The target is a Nocardia protein annotated as containing a resolvase/invertase-type recombinase catalytic domain, and the sequence used here may be just one domain of it. Its site is a largely hydrophobic strand bordered by helices and loops that carry charged and polar side chains.

Target sequence: MKFRPTAVGYLRCDVSGAQQQWDEDQIRSVAKRMGYDLAKIVVVDGRGNERPLVGLKTTVTRLGAEAVFTASLAHFPGEDVPADLVRSVDVVTVSPENTYARAGASS

The binder is a 124-residue nanobody, which starts as: EVQLLESGGGEVQPGGSLRLSCAASGFTLSERIMSWYRQAPGKQREWVSIIFSSGATRYAESVKGRFTISRDNAKNTLYLQMSSLRAEDTAVYYCARHSQEIELDDLDGAVDYWGQGTLVTVKP

This is the structural model for those sequences.
């Protein structure tokens, strides 16, 4: 049986810049290799968005996603793993590849 | 107040070219994700092309290689350069501004402002 847990991708346009298609492709590729079904990629412009993670969290909840994939932590506010996000899902970066597991995110 | 004002539509022969313009006001166009859509008579509106705030562009398969989306930041104007036009390109073309957050699989659900549309007719 090859049911895959659901994942959601997350990218900021202003962080990816000219590499946006490449970042999307890497997210899809790494998620597939790690055994996830990457159902959606949420893309946010960076201008004036005071709540850049609200849509991501809504999509995660709506789809029952177990992980969020992004290109790097630079895509998050403060360039760090959002504590309220990683409380409920694993966070995975692809460049470099790292996993920040939920349930108290260890080293 | 946000406004999107399209122009440049008209009649053209098959194989011809047109450039559509969308003058934006009330926001800085280069800081938003923008698209062109079209609606042929009796059909649902369909996505044609997108330009991300980063400048990256995408196209529907039916127009890839024939249409080019671009923008002029100094004029706050979005463009659609259409070439090799075909009868099936006949439609009302709309400029659209996306919300600040979109899902790549559902672009239609992420539009927060539509232009009035400009008619493109490709004569047989």
């Amino acid at each position: 049986m090859k049911f895959r847990p659901t994942a959601v991708g997350y990218l900021r346009c202003d962080v990816s810049g000219a590499q946006q298609q490449w970042d999307e492709d890497q997210i899809r590729s790494v998620a597939k290799r790690m055994g996830y079904d990457l159902a959606k990629i949420v893309v946010v412009d960076g201008r004036g968005n005071e709540r850049p993670l609200v849509g991501l969290k809504t999509t995660v909840t709506r789809l029952g996603a177990e992980a969020v994939f992004t290109a790097s932590l630079a895509h998050f506010p403060g360039e760090d793993v959002p504590a309220d996000l990683v409380r409920s899902v694993d966070v995975v970066t692809v460049s470099p590849e790292n996993t920040y597991a939920r349930a108290g995110a260890s080293s | 107040e946000v406004q999107l004002l399209e122009s440049g539509g008209g009649e053209v022969q098959p194989g011809g070219s047109l450039r559509l313009s969308c003058a934006a006001s009330g926001f800085t166009l280069s800081e938003r994700i923008m698209s062109w859509y079209r609606q042929a008579p009796g059909k649902q509106r369909e996505w044609v092309s997108i330009i991300f705030s980063s400048g990256a562009t995408r196209y529907a398969e039916s127009v890839k290689g024939r249409f080019t989306i671009s923008r002029d930041n100094a004029k706050n104007t979005l463009y659609l350069q259409m070439s090799s036009l075909r009868a099936e390109d006949t439609a009302v073309y709309y400029c659209a501004r996306h919300s600040q957050e979109i899902e790549l699989d559902d672009l239609d659900g992420a539009v927060d402002y539509w232009g009035q549309g400009t008619l493109v007719t490709v004569k047989p």

Nothing here has been tested at the bench: all structures and effects on binding are computational predictions. Numbering is sequential along each chain and follows no antibody scheme. Target residues are marked as such, and all others belong to the binder.

At the start, CDR3 runs alongside target strand K40 to V44, pairing backbone to backbone. CDR1 meets the target loop holding D45 and R47, while CDR2 faces target C13, G17 and the helix bearing Q20, Q21 and E24. Each variant is made from the current lead, initially the starting design, and compared with it. Substitutions carry forward only when a variant takes the lead.

With F52L in CDR2, the modelled interface deteriorates sharply. F52 rests against target C13, Q20 and V43, whereas the leucine variant cannot be placed reliably. Leucine is also hydrophobic, so this patch probably needs the breadth and flatness of the ring.

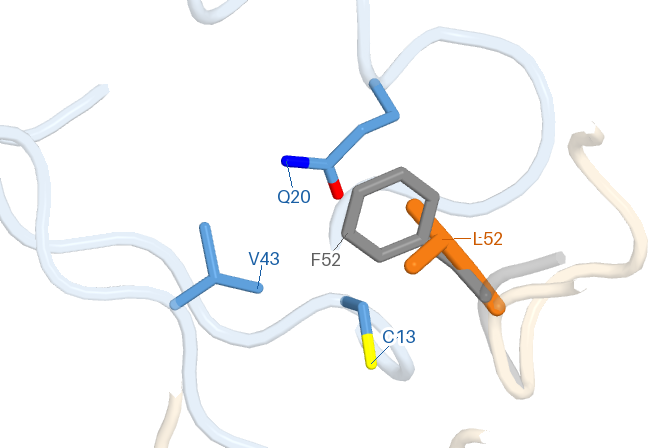
F52L beside target C13, Q20 and V43, with the old side chain gray, the new one orange and target residues blue. Dashes in these pictures mark polar contacts in a single prediction; the text counts only contacts that most of the models share.

I102K in CDR3 is far inferior by the score. I102 makes a backbone hydrogen bond to target V43, and with lysine no dependable binding arrangement emerges. Lysine has the same backbone, which suggests that its flexible, charged side chain is ill suited to this valine-rich strand.

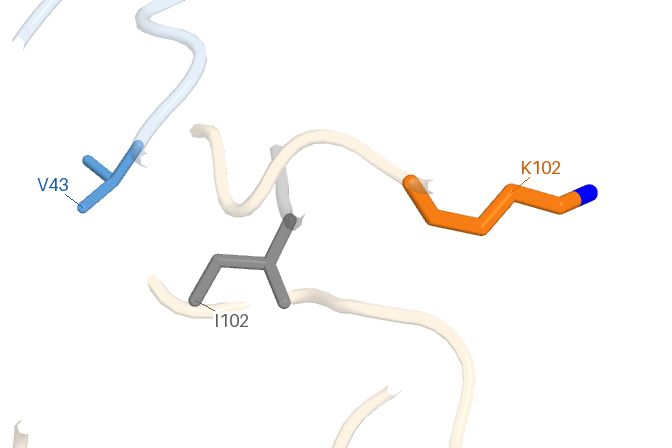
I102K and target V43, with the variant superimposed on the earlier pose.

S99R in CDR3 leaves the modelled interface about level. Serine and arginine both only graze target D45. Putting a positive charge near a negative one does not guarantee a salt bridge.

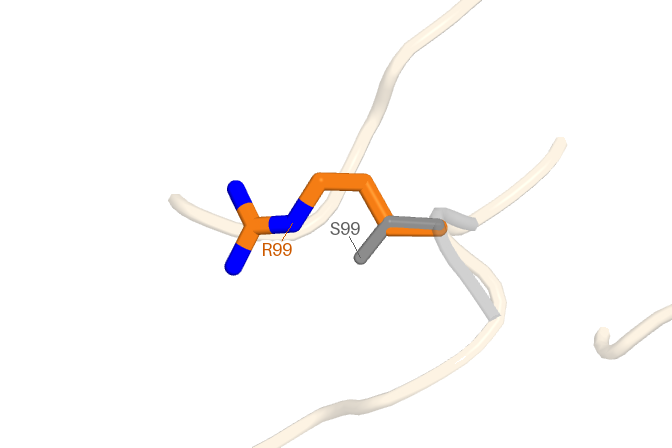
S99R, with no target residue near enough to draw.

The CDR2 substitution R58Y is comparable to the current lead by the score. Arginine hydrogen-bonds to target Q21 and forms a salt bridge with target E24. Tyrosine hydrogen-bonds to that glutamate instead, and S54 gains contact with target Q20, so the positive charge appears replaceable.

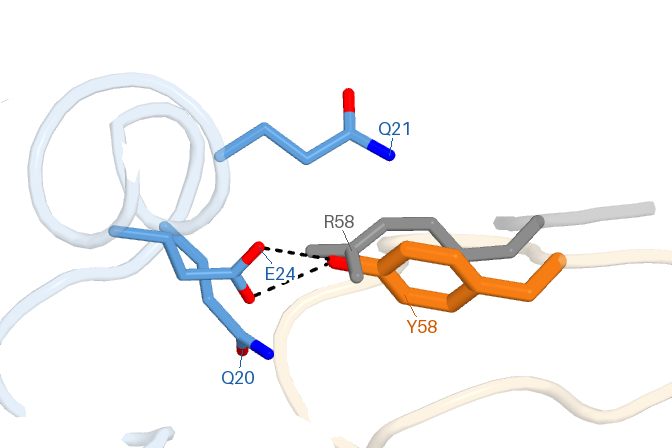
R58Y with target Q20, Q21 and E24.

When CDR3 receives E101L and L104Y, the modelled interface deteriorates. E101 touches target V44 and hydrogen-bonds to the backbone of target G55, but leucine finds no lasting partner. L104 lies against target E24, I41 and V43, while tyrosine keeps only the valine and loses the backbone bond to target I41. The binder shifts, breaking hydrogen bonds to target D45 and T59 and bringing R58 near the like charge of target R28. Tyrosine may be too bulky here, though neither substitution is isolated.

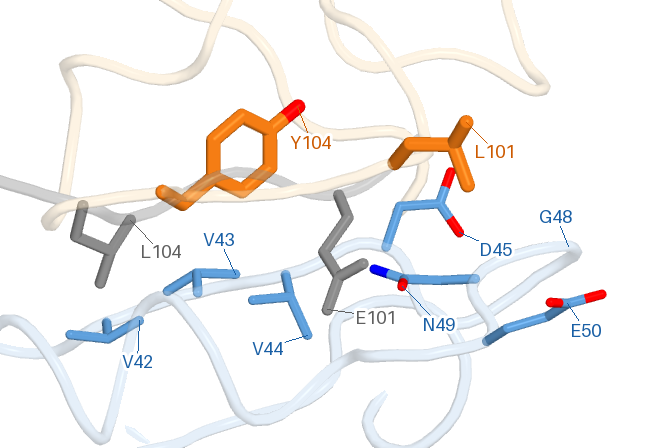
L104Y and E101L with target V42 to D45 and G48 to E50, the old binder superimposed on the new pose.

Q100P, E101Y and E103D together leave the modelled interface essentially unchanged in quality. Proline keeps the backbone bond to target D45, presumably through its carbonyl, and Y101 lies against target V44 and G55. The shorter D103 trades bonds to target T59 and R62 for a salt bridge with target K40. Gains and losses may cancel.

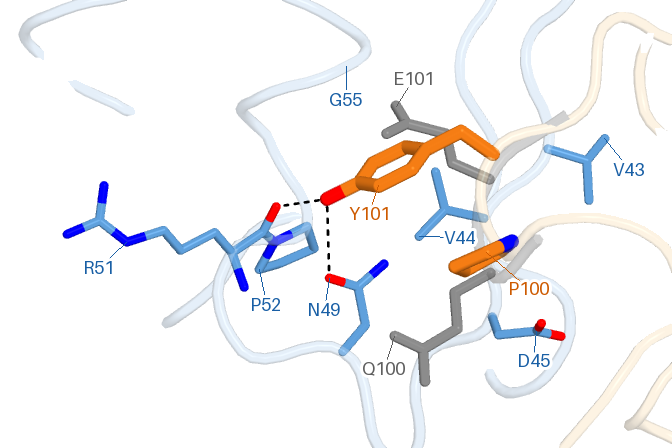
E101Y and Q100P among target residues including V44, D45, N49 and G55.

A variant carrying F52Q, Q100H and D105Y is greatly inferior by the score. The original residues contact the target at its C13 patch, D45 and K40 respectively, and the variant has no trustworthy placement. Losing the F52 ring is a plausible cause, given F52L, but the other changes may contribute.

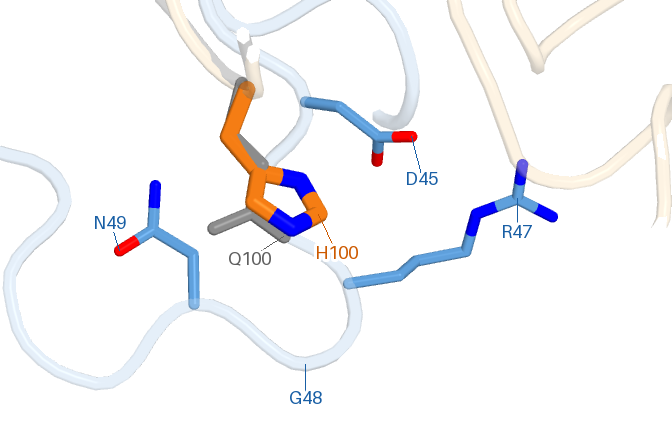
Q100H with target D45, R47, G48 and N49.

Pairing E101Y with L104I improves the modelled interface greatly. Tyrosine gives up glutamate's hydrogen bond and spreads over target V42, V44 and G55, a nonpolar surface that should suit a ring better than a charge. I104 no longer touches target E24 or V43 but keeps the backbone bond to target I41, and I102 now packs against target V43. Isoleucine's branching favors an extended backbone and may steady the strand pairing. Credit belongs to the pair, and this variant becomes the current lead.

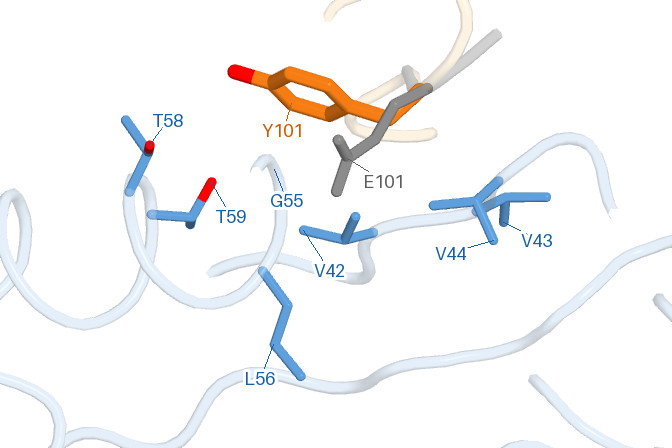
E101Y among target residues including V42, V44, G55 and T59.

With S54N and S99K, the variant roughly ties the current lead by the score. S54 merely touches target C13, whereas asparagine hydrogen-bonds to target Q20 and the backbone of target C13 and G17. K99, like serine, only skims target D45. Extra hydrogen bonds need not yield a net gain, perhaps because polar groups must shed water to form them.

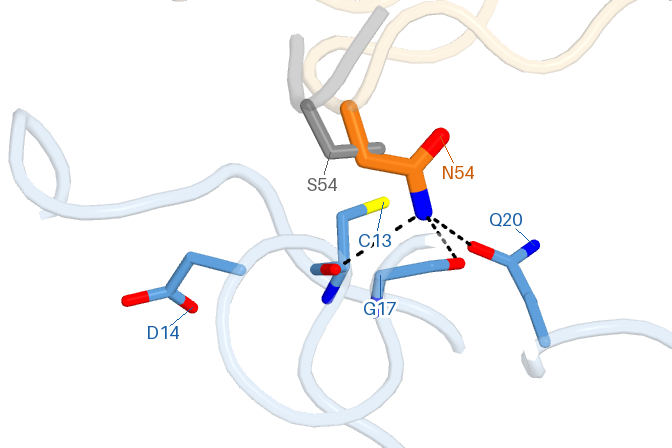
S54N with target C13, D14, G17 and Q20.

S54N combined with A56N and H98L is superior by the score. N54 makes the same bonds as in the previous variant, and N56 hydrogen-bonds to the backbone of target G17, which alanine scarcely reaches. Small amides seem well matched to this exposed backbone. Position 98 in CDR3 has no persistent target contact before or after. All three substitutions enter the current lead.

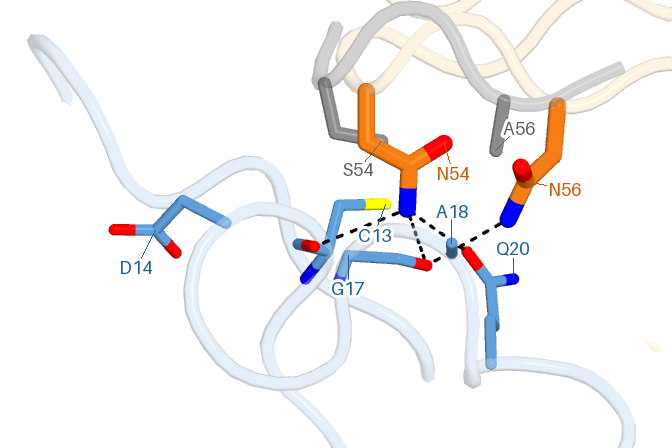
S54N and A56N with target C13, D14, G17, A18 and Q20.

V111I in CDR3 makes the modelled interface deteriorate. Neither residue holds a target contact, and the changes elsewhere are gains, with target Q20 and V43. The contacts do not explain this result.

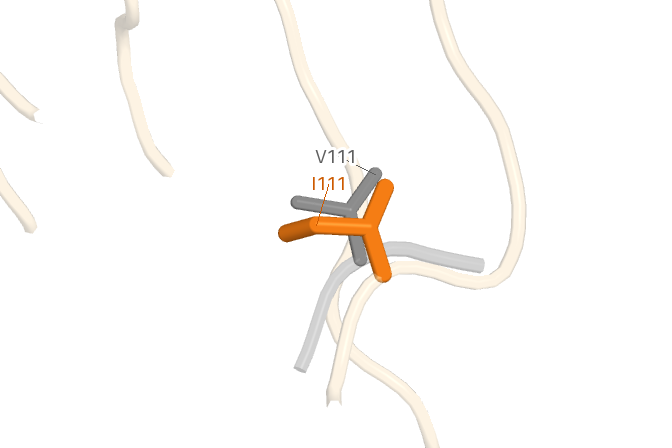
V111I, with no target residue within drawing range.

Under N54L, R58H and Y101H, the modelled interface deteriorates severely. The replaced residues supply hydrogen bonds around target G17, the salt bridge to target E24 and packing on target G55. No credible arrangement is found for the variant, so the loss cannot be apportioned, although a leucine side chain cannot hydrogen-bond as asparagine does.

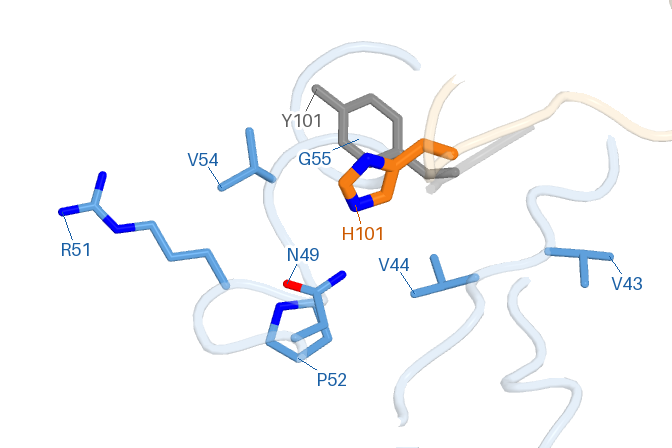
Y101H among target residues including V44, N49, P52 and G55.

S99K alone is superior by the score and joins the current lead. Lysine, like serine, hardly reaches target D45, so direct contacts offer no explanation. Its earlier pairing with S54N brought no gain, and any benefit may depend on the surrounding sequence.

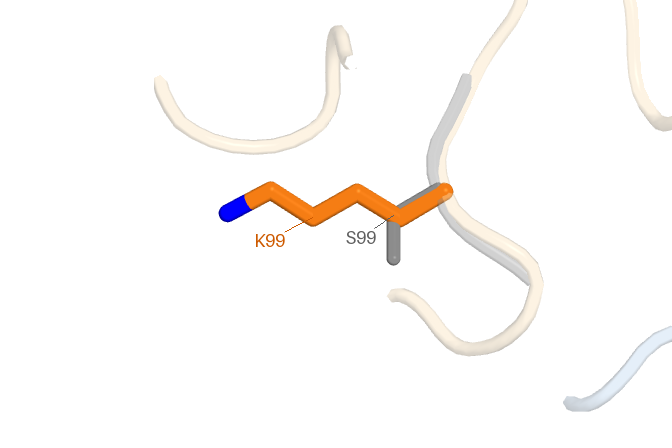
S99K, with no target residue close enough to show.

I33N in CDR1 with N56Y in CDR2 is far inferior by the score. I33 packs against target C13 and D45, while asparagine gains a hydrogen bond to the aspartate but leaves the cysteine. Y56 leans on target Q20 and gives up the bond to target G17. Either loss could matter.

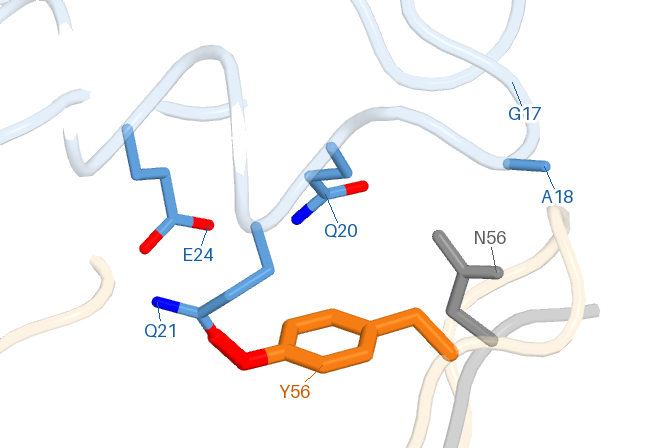
N56Y with target G17, A18, Q20, Q21 and E24.

I104P and D105E bring a steep deterioration of the modelled interface. In the current lead, I104 and D105 both hydrogen-bond to the backbone of target I41, and D105 forms a salt bridge with target R28. The variant keeps that bridge and gains others to target K40, but loses the hydrogen bonds, along with the one from E103 to target T59. Proline lacks a backbone NH, so broken strand pairing is a likely cause.

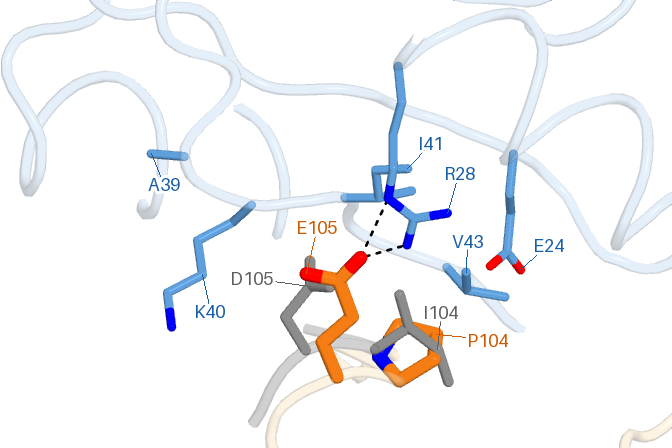
I104P and D105E with target E24, R28, A39, K40, I41 and V43.

The combination of E31H, Q100F and D105E is inferior by the score. H31 loses the salt bridge to target R47, F100 abandons the backbone bond with target D45 to lie on target V42 and G55, and E105 switches from target R28 to K40. R32 and I33 also lose their hold on target D45, suggesting that the new packing cannot repay a loosened grip on this loop.

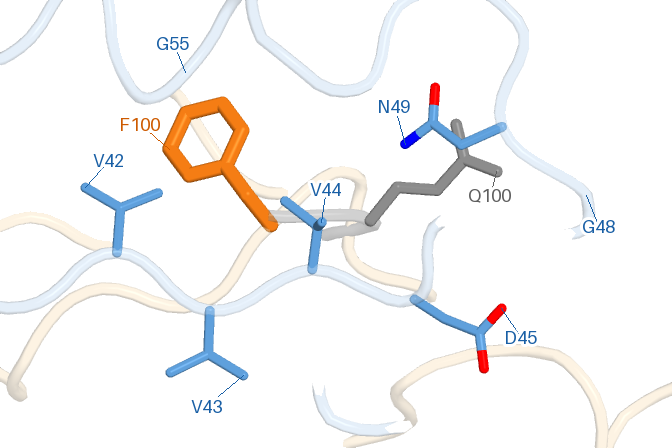
Q100F among target residues including V42, D45 and G55.

With I33V and the CDR2 substitution S53R, the modelled interface deteriorates greatly. The smaller valine loses isoleucine's packing on target C13 and D45. Arginine presses against target D45, which serine only brushes, but also approaches the positive target R47. Lost packing and charge repulsion may both contribute.

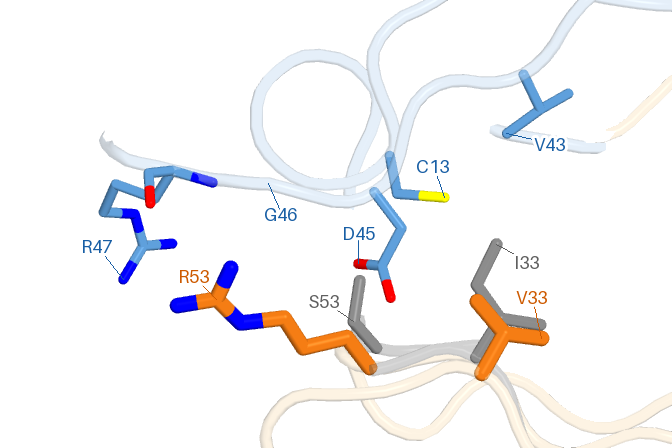
S53R and I33V with target C13, V43, D45, G46 and R47.

N56A, a return to the starting residue, is inferior by the score. The hydrogen bond to the backbone of target G17 disappears, and alanine offers nothing in its place. This single substitution supports a contribution from N56 itself, which arrived as part of a group.

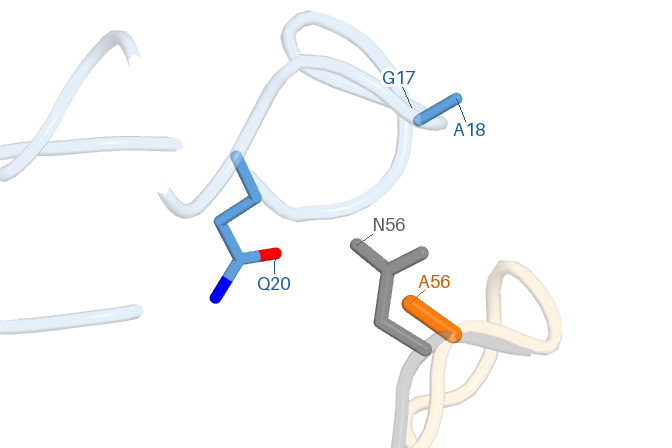
N56A with target G17, A18 and Q20.

On substituting I33Y, the modelled interface deteriorates. Tyrosine keeps the packing on target C13 and D45, extends to target V44 and adds hydrogen bonds to the target backbone. However, R32 loses its salt bridge to target D45, F52 leaves target C13, and N54 loses its bond to target G17. The larger ring appears to gain its contacts at its neighbors' expense.

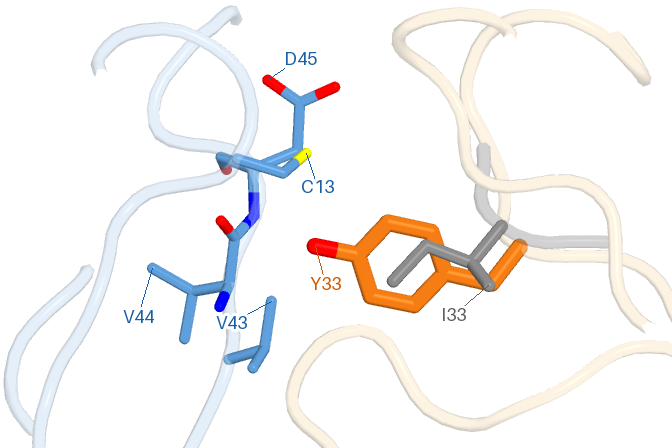
I33Y with target C13, V43, V44 and D45.

The best design overall carries S54N, A56N, H98L, S99K, E101Y and L104I. It is far superior to the start by the score, and its interface is predicted with confidence.

Final sequence: EVQLLESGGGEVQPGGSLRLSCAASGFTLSERIMSWYRQAPGKQREWVSIIFSNGNTRYAESVKGRFTISRDNAKNTLYLQMSSLRAEDTAVYYCARLKQYIEIDDLDGAVDYWGQGTLVTVKP

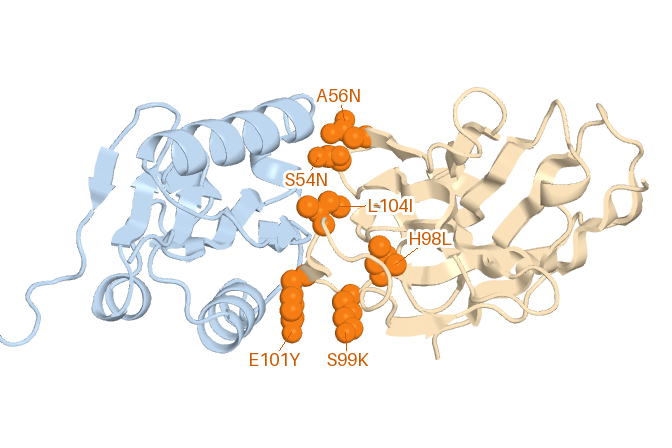
The final complex, with the target pale blue, the binder pale orange and side chains that differ from the start as orange spheres.

Against this target, the predictions favor a CDR3 whose backbone at 100, 102 and 104 pairs with target D45, V43 and I41. They favor isoleucine at 102, and tyrosine at 101 together with isoleucine at 104, the ring covering target V42, V44 and G55. Around target C13 they favor the medium-sized hydrophobic I33 and the aromatic F52, with asparagines bonding to the target backbone from 56 and, less certainly, 54.

Complementary charges surround this core: E31 with target R47, R32 with target D45, E103 with target R62 and D105 with target R28. Position 58 accepts arginine or tyrosine opposite target E24, while K99 and V111 are preferred for reasons the contacts do not reveal. The predictions argue against removing the ring at 52, placing lysine at 102 or changing the fit at 33. On evidence from combined substitutions only, they also disfavor proline or tyrosine at 104 and a positive charge at 53, close to target R47.